The target is a bacterial SRPBCC domain-containing protein, and the sequence used here may be a single domain of it.

Target sequence: MDTSTIPGFGLGVRSLVKTMEVAALPDDVWAAWTSNEGITSWWGPAAVNIELRIGGAYEILFSLDPPEGERGSEGCRVLAYVPGESLSFTWNAPPHLPLRSSNTWVVLSFDDAGSGRTAVRLVHTGFLDGPDWDDYMAYFDSAWGYVLDLLRDHWS

The site combines a helical face, including target Y139, A143 and Y146, with loops carrying D65, E70, P95 and H96. The binder is a nanobody, numbered sequentially along its chain rather than by an antibody scheme. All structures and binding outcomes here are computed predictions, not measurements.

Starting nanobody, the first baseline: QVQLVESGGGLVQAGGSLRLSCTASGRTLLIYAMAWFRQAPGKERDRVSAIYGSSGSTWYHDSVKGRFTISRDNAKNTVYLQMNSLKPEDTAVYYCAAQVFDFRNSRTNYDYWGQGTQVTVSS

Predicted complex (target, then binder):
């Protein structure tokens, strides 16, 4: 085990937090994240394999041009969910960055914001200290902003 | 951010060869893929070749397979396009492009672009 990952303790983990409001009901926004058809409708990957159960696949394959293992979130899994309210899944580094085999995870919350709108909060956590982890965080600080803009634009 | 600089364009006779270079600077560790595009006058910009990830997997448009080779020197942050057996229809401005986010499934929407280098193939 890499000494930078210490099981059973939350020592030194860092998080990214993104928030935004979308013009749809919480059940609809949650559904957009929890099925093959849902993800395809707004994110537009080349392929999706989501099995909505604890430990089920949460695999979004952005392009099929690269070899297997370099296509997206291969090996990522559903961790937890409450229908219409929350979803959590593991997430990996993109294939060109180090630490792709190291676990991080995302927690999404969907709260009624009134007037037919949902407040979405995305927490990507599990980042340890170090320059490789800094690059990983910087990548997703930008990437999640872009991805959540696609989600918002889906209902705008 | 990332800046891309192309070089190696010019005038060459049909059947000849050229080697294009594209050097990346800035936050180059974040680059997921590099590609060459070309645009002839009055035509849309088309992807010619791409090189992906740490594995160096490559893609080629059918019109250039067997004639063009894309390669990467990671130490120099440089991508090359070796163009052999050039034809007049290869005449175009060639652009280097870089993709940072692997989640963008677009063959034409790269994040960063060079200024272009002219390749002219005379008969």
């Amino acid at each position: 085990m890499d000494t930078s990952t210490i099981p059973g303790f939350g020592l030194g983990v860092r998080s990214l937090v993104k928030t935004m409001e979308v013009a749809a009901l919480p059940d609809d926004v949650w559904a957009a994240w929890t099925s093959n058809e849902g993800i395809t409708s707004w994110w537009g990957p080349a392929a999706v394999n989501i099995e909505l159960r604890i430990g089920g696949a949460y695999e979004i394959l952005f392009s099929l041009d690269p070899p297997e293992g370099e296509r997206g979130s291969e090996g990522c899994r559903v961790l937890a969910y409450v229908p219409g309210e929350s979803l959590s899944f593991t997430w990996n580094a993109p294939p060109h960055l180090p630490l792709r085999s190291s676990n991080t995870w995302v927690v999404l919350s969907f709260d009624d914001a009134g007037s037919g709108r949902t407040a979405v909060r995305l927490v990507h956590t599990g980042f340890l200290d170090g320059p490789d982890w800094d690059d990983y965080m910087a990548y997703f600080d930008s990437a999640w902003g872009y991805v959540l803009d696609l989600l918002r634009d889906h209902w705008s | 951010q990332v800046q891309l600089v192309e070089s190696g364009g010019g005038l060459v006779q049909a059947g000849g060869s050229l080697r294009l270079s594209c050097t990346a600077s800035g936050r180059t560790l974040l680059i997921y893929a590099m590609a060459w595009f070309r645009q002839a006058p009055g035509k849309e910009r088309d992807r010619v070749s791409a090189i992906y990830g740490s594995s160096g997997s490559t893609w080629y448009h059918d019109s250039v397979k067997g004639r063009f080779t894309i390669s990467r020197d990671n130490a120099k942050n440089t991508v090359y396009l070796q163009m052999n057996s050039l034809k007049p229809e290869d005449t175009a401005v060639y652009y280097c492009a870089a993709q940072v986010f692997d989640f963008r499934n677009s063959r034409t929407n790269y994040d960063y672009w060079g200024q272009g280098t002219q390749v002219t193939v005379s008969s």

## Step 1: S55D and R104V

With S55D in CDR2 and R104V in CDR3, the modelled interaction gets weaker. S55 hydrogen-bonds to target E70, while R104 packs against and hydrogen-bonds to target Y146. Aspartate could repel E70, and valine cannot form that side-chain bond, but the variant has no reliable pose to check either idea.

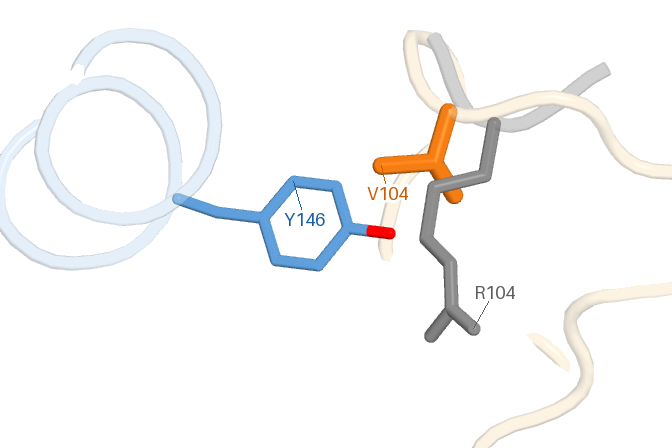
R104V beside target Y146, with the old side chain gray, the new one orange and target residues blue. Only one of the repeated predictions is pictured each time, with dashes for its possible hydrogen bonds; the description keeps to bonds found in a majority of the models.

## Step 2: F101L

F101L in CDR3 is predicted to diminish binding. The baseline's ring lies against target Y139, S142 and A143. Leucine may cover this helical patch less well in this setting, though its placement is uncertain.

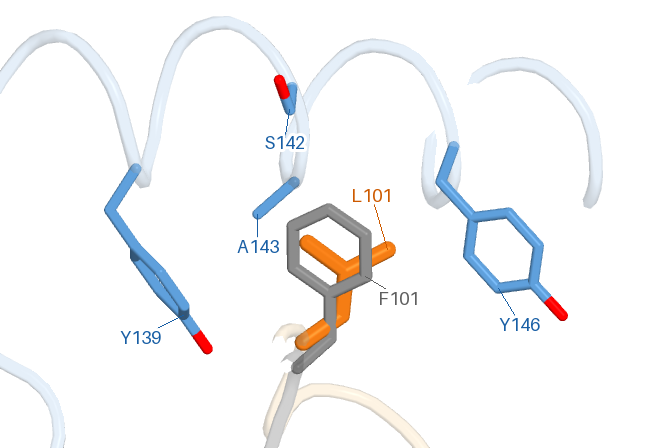
F101L with target Y139, S142, A143 and Y146.

## Step 3: L29R and Y32R

The CDR1 pair L29R and Y32R comes out far behind in the prediction. L29 only grazes the target, but Y32 rests on target P95 and H96 and hydrogen-bonds to the E70 backbone. Losing that ring is the likelier cause, although the variant gives no dependable pose.

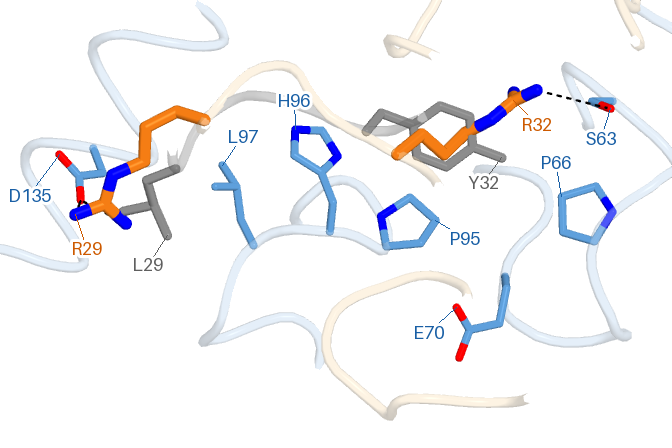
Y32R and L29R near target E70, P95, H96 and L97.

## Step 4: L30D, G53P and F101T

Computed binding goes down with L30D, G53P and F101T, and no clear pose emerges. L30 packs against target L97 and F101 against the helix, so two hydrophobic contact residues become smaller and more polar. G53 makes no stable contact, but proline could constrain CDR2. Any of the three may contribute.

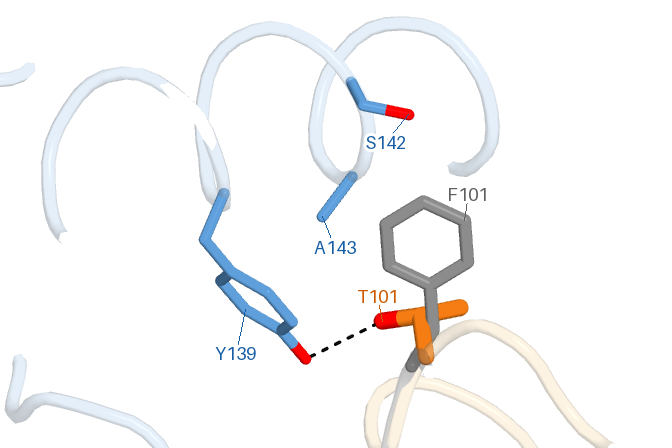
F101T with target Y139, S142 and A143.

## Step 5: L30F, F101L and D102V

Together, L30F, F101L and D102V are predicted to bind better, and all three enter the baseline. F30 keeps the backbone hydrogen bond to target H96 and packs on D135 and A138 in place of L97. L101 sits against target A143 and Y146. V102 gives up aspartate's side-chain bond to target Y139, keeps the backbone bond, and packs on F62 and P95.

Binder F103 also gains contacts with target W91, F140 and W144, while R107 loses its salt bridge to D65. Better nonpolar packing plausibly explains the gain. Since F101L alone is unfavorable, its partners either outweigh it or change how it fits.

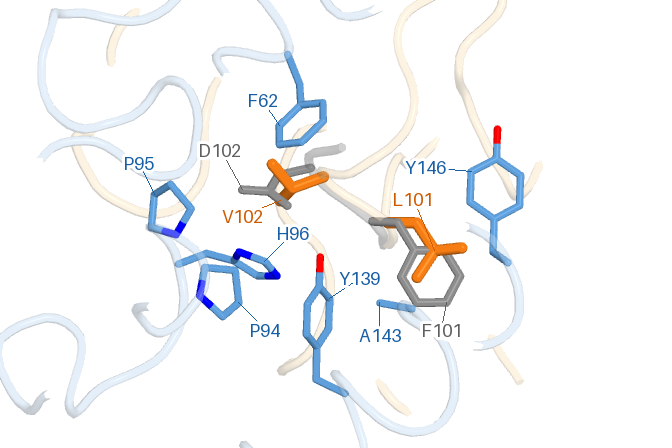
D102V and F101L among target F62, P95, Y139, A143 and Y146.

## Step 6: S54N, S55F and S57N

The CDR2 substitutions S54N, S55F and S57N weaken the modelled interaction. Baseline S54 and S55 both hydrogen-bond to target E70, whereas their replacements only pack against it. N54 finds the target P95 backbone and N57 stays on P67, but this apparently does not make up for the two lost bonds.

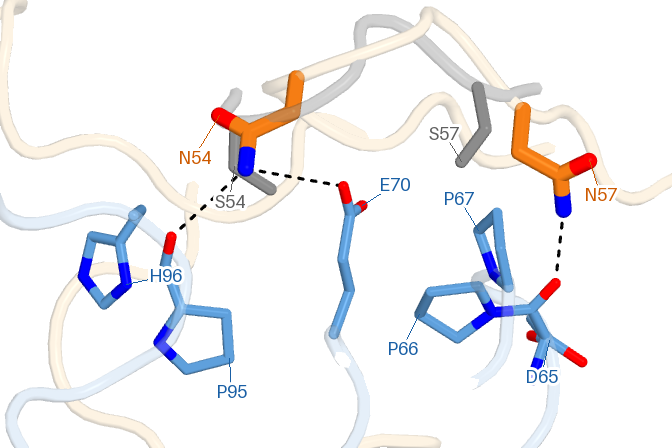
S54N and S57N near target P67, E70 and P95.

## Step 7: I31N and V102N

Computed binding drops sharply with I31N and V102N, leaving no trustworthy pose. I31 only brushes target H96, while V102 fits against F62 and P95. A polar amide may suit that spot poorly, though the starting design accommodates aspartate there and I31N could also matter.

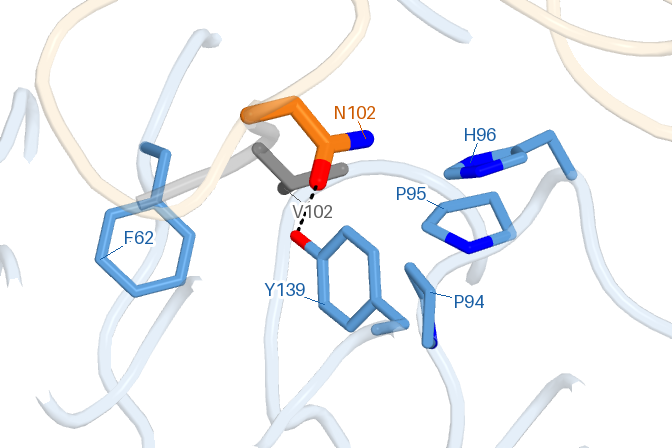
V102N with target F62, P95 and Y139.

## Step 8: L29V and Y52S

A variant with L29V and Y52S is predicted to bind much worse. In this baseline L29 touches target L97 and D135, and Y52 in CDR2 lies against D65 and P66. Both replacements are shorter and probably lose packing, but the model cannot place the complex with confidence.

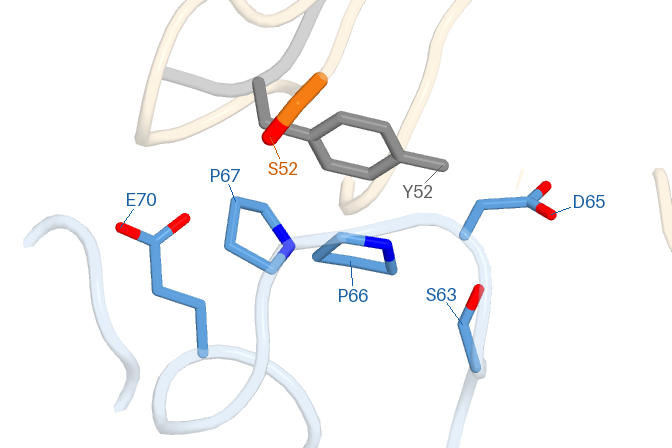
Y52S beside target D65, P66 and E70.

## Step 9: L101V

L101V leaves computed binding about level, so the baseline keeps leucine. Valine packs on the same target residues, A143 and Y146, suggesting that either aliphatic side chain serves in this background.

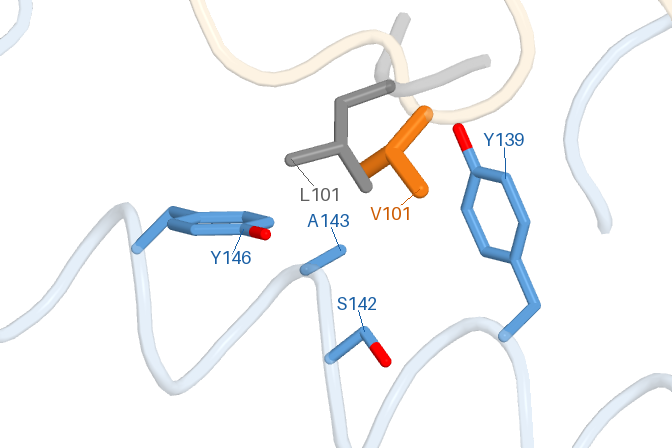
L101V with target Y139, S142, A143 and Y146.

## Step 10: S57L, V102L and N105V

With S57L, V102L and N105V, the modelled interaction gets much weaker and the pose becomes uncertain. In the baseline, S57 touches target P67, V102 meets F62 and P95, and N105 in CDR3 lies on G44. Bulkier or differently branched side chains may crowd these spots, so added hydrophobicity is no guarantee of a better fit.

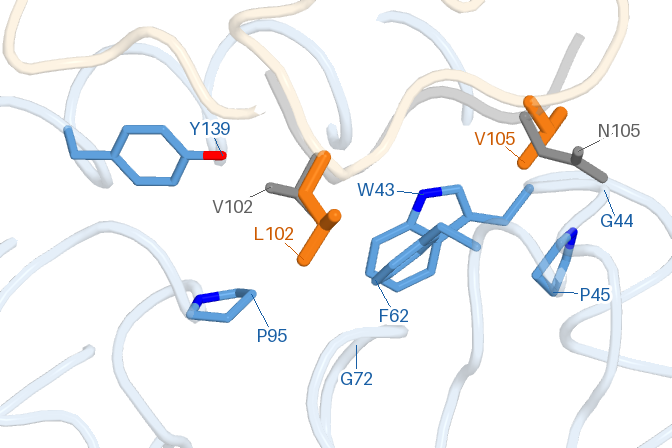
V102L and N105V near target G44, F62, P95 and Y139.

## Step 11: Y52V and F103L

Y52V with F103L is predicted to diminish binding greatly, and yields no convincing pose. Baseline F103 sits in a largely aromatic pocket that includes target W43, F62, W91, W144 and Y146. Leucine would probably fill it less well, but Y52 loses its ring against target D65 and P66 at the same time.

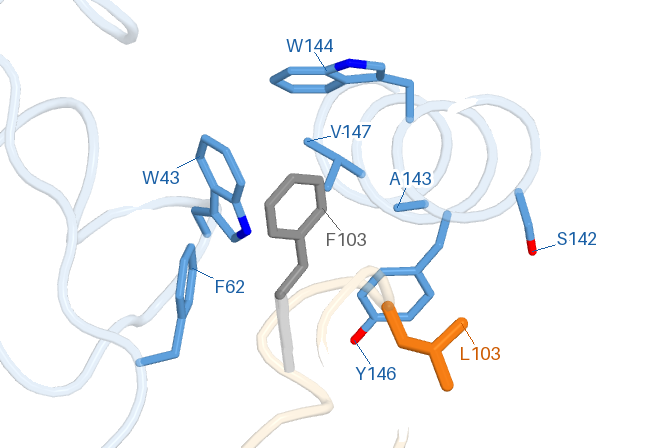
F103L, laid onto the earlier design's pose, among target W43, F62, W144, Y146 and V147.

## Step 12: Y52N

On its own, Y52N comes out far behind in the prediction. No reliable pose remains, but this substitution isolates the position. Together with the serine and valine variants, it suggests that target D65 and P66 need a broad ring to lie against.

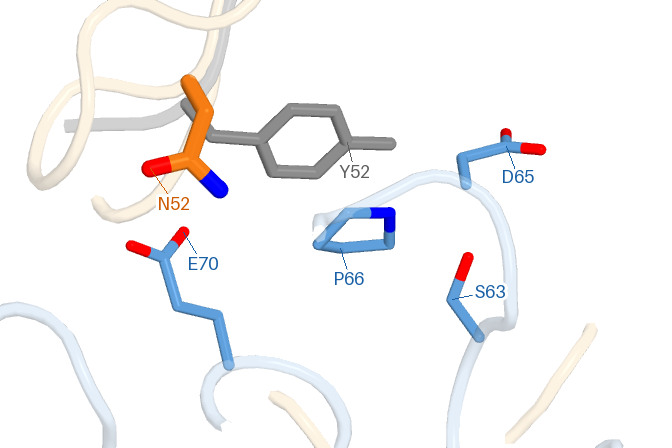
Y52N with target S63, D65, P66 and E70.

## Step 13: S54D

S54D makes little difference to predicted binding and is not kept. The serine's hydrogen bond to target E70 disappears, and aspartate makes no lasting contact. That bond therefore looks dispensable, which points toward S55F or S57N as the greater cost in step 6.

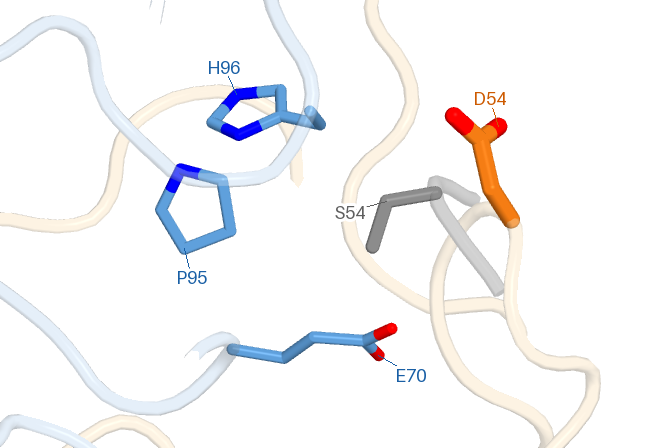
S54D near target E70, P95 and H96.

## Step 14: Y32L and S57F

Computed binding falls steeply with Y32L and S57F, and the complex has no well-defined pose. Leucine cannot reproduce Y32's hydrogen bond to the target E70 backbone or its flat face against P95 and H96. This echoes step 3, although phenylalanine might also crowd target P67.

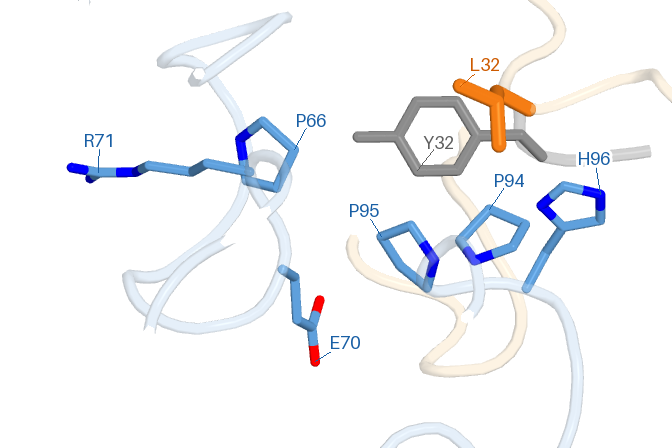
Y32L beside target E70, P95 and H96.

## Step 15: V100Y

V100Y in CDR3 is predicted to boost binding and joins the baseline. Valine barely reaches target H96 and Y139, whereas tyrosine packs on Y139 and makes a backbone hydrogen bond to H96. The F30 bond to H96 and the S54 bond to E70 are lost. The new ring is the likely benefit, since V100 forms the same backbone bond in steps 6, 9 and 13 without a gain.

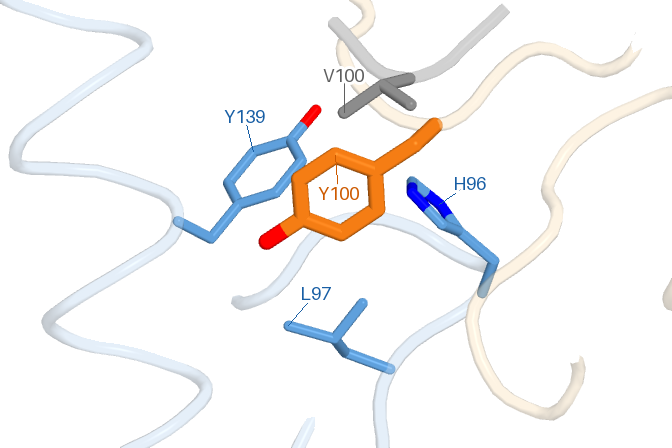
V100Y with target H96, L97 and Y139.

## Step 16: L29D and Y52F

The modelled interaction gets stronger with L29D and Y52F, and both are carried forward. L29 has no stable contact by now, and D29 only skims target H96. F52 keeps the packing on target D65 and P66 but lacks the hydroxyl through which Y52 now bonds to D65. Binder W59 bonds to D65 instead, while N105 loses a backbone bond to G44. The ring appears to matter more than the hydroxyl, but the contacts do not reveal which substitution brings the gain.

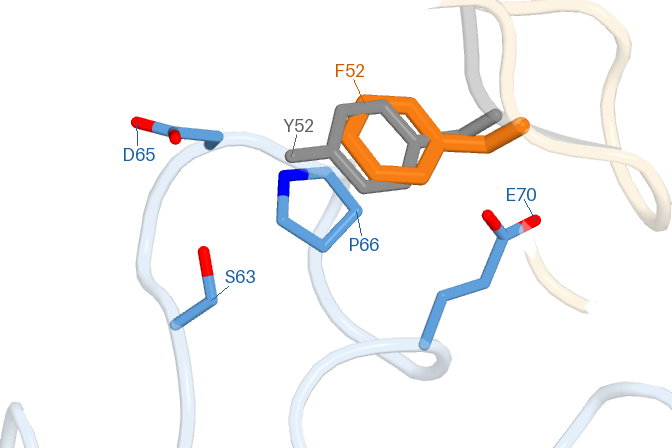
Y52F with target S63, D65, P66 and E70.

## Step 17: F52Y and S55K

F52Y with S55K is predicted to bind worse, so the baseline stands. Y52 regains its hydrogen bond to target D65, but the W59 bond and the R107 salt bridge to that residue disappear. S55 bonds to target E70 through both backbone and side chain, whereas lysine hardly touches it despite the opposite charge. Either change could be responsible.

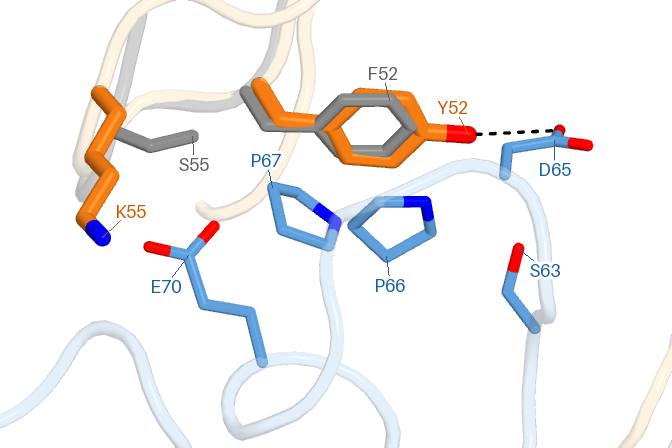
F52Y and S55K beside target D65, P66, P67 and E70.

## What the predictions favor

The best design comes from step 16 and carries L29D, L30F, Y52F, V100Y, F101L and D102V. It is predicted to bind far better than the start, with a confidently modelled interface.

Final nanobody: QVQLVESGGGLVQAGGSLRLSCTASGRTDFIYAMAWFRQAPGKERDRVSAIFGSSGSTWYHDSVKGRFTISRDNAKNTVYLQMNSLKPEDTAVYYCAAQYLVFRNSRTNYDYWGQGTQVTVSS

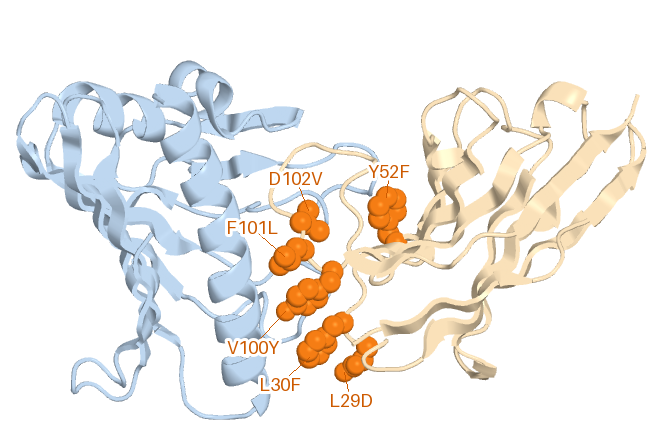
The final complex, with the target pale blue, the binder pale orange and side chains that differ from the start as orange spheres.

Against the target's helical face, the predictions favor a hydrophobic CDR3. Y100 lies on target Y139, leucine or valine serves at 101, compact V102 meets F62, and F103 packs on Y146, V147 and L150. In CDR1, F30 covers target L97 and D135, with R27 forming a salt bridge to D135.

Against the target's loops, they favor rings at binder positions 32 and 52, on P95 and H96 and on D65 and P66 respectively. Polar partners complete the site: binder R47, W59 and R107 engage D65, and S55 bonds to E70. Position 54 tolerates losing its contact.

The clearest thing to avoid is removing the ring at 52. Replacing Y32, S55, S57, V102 or F103 also looks risky, though that evidence comes only from combined substitutions.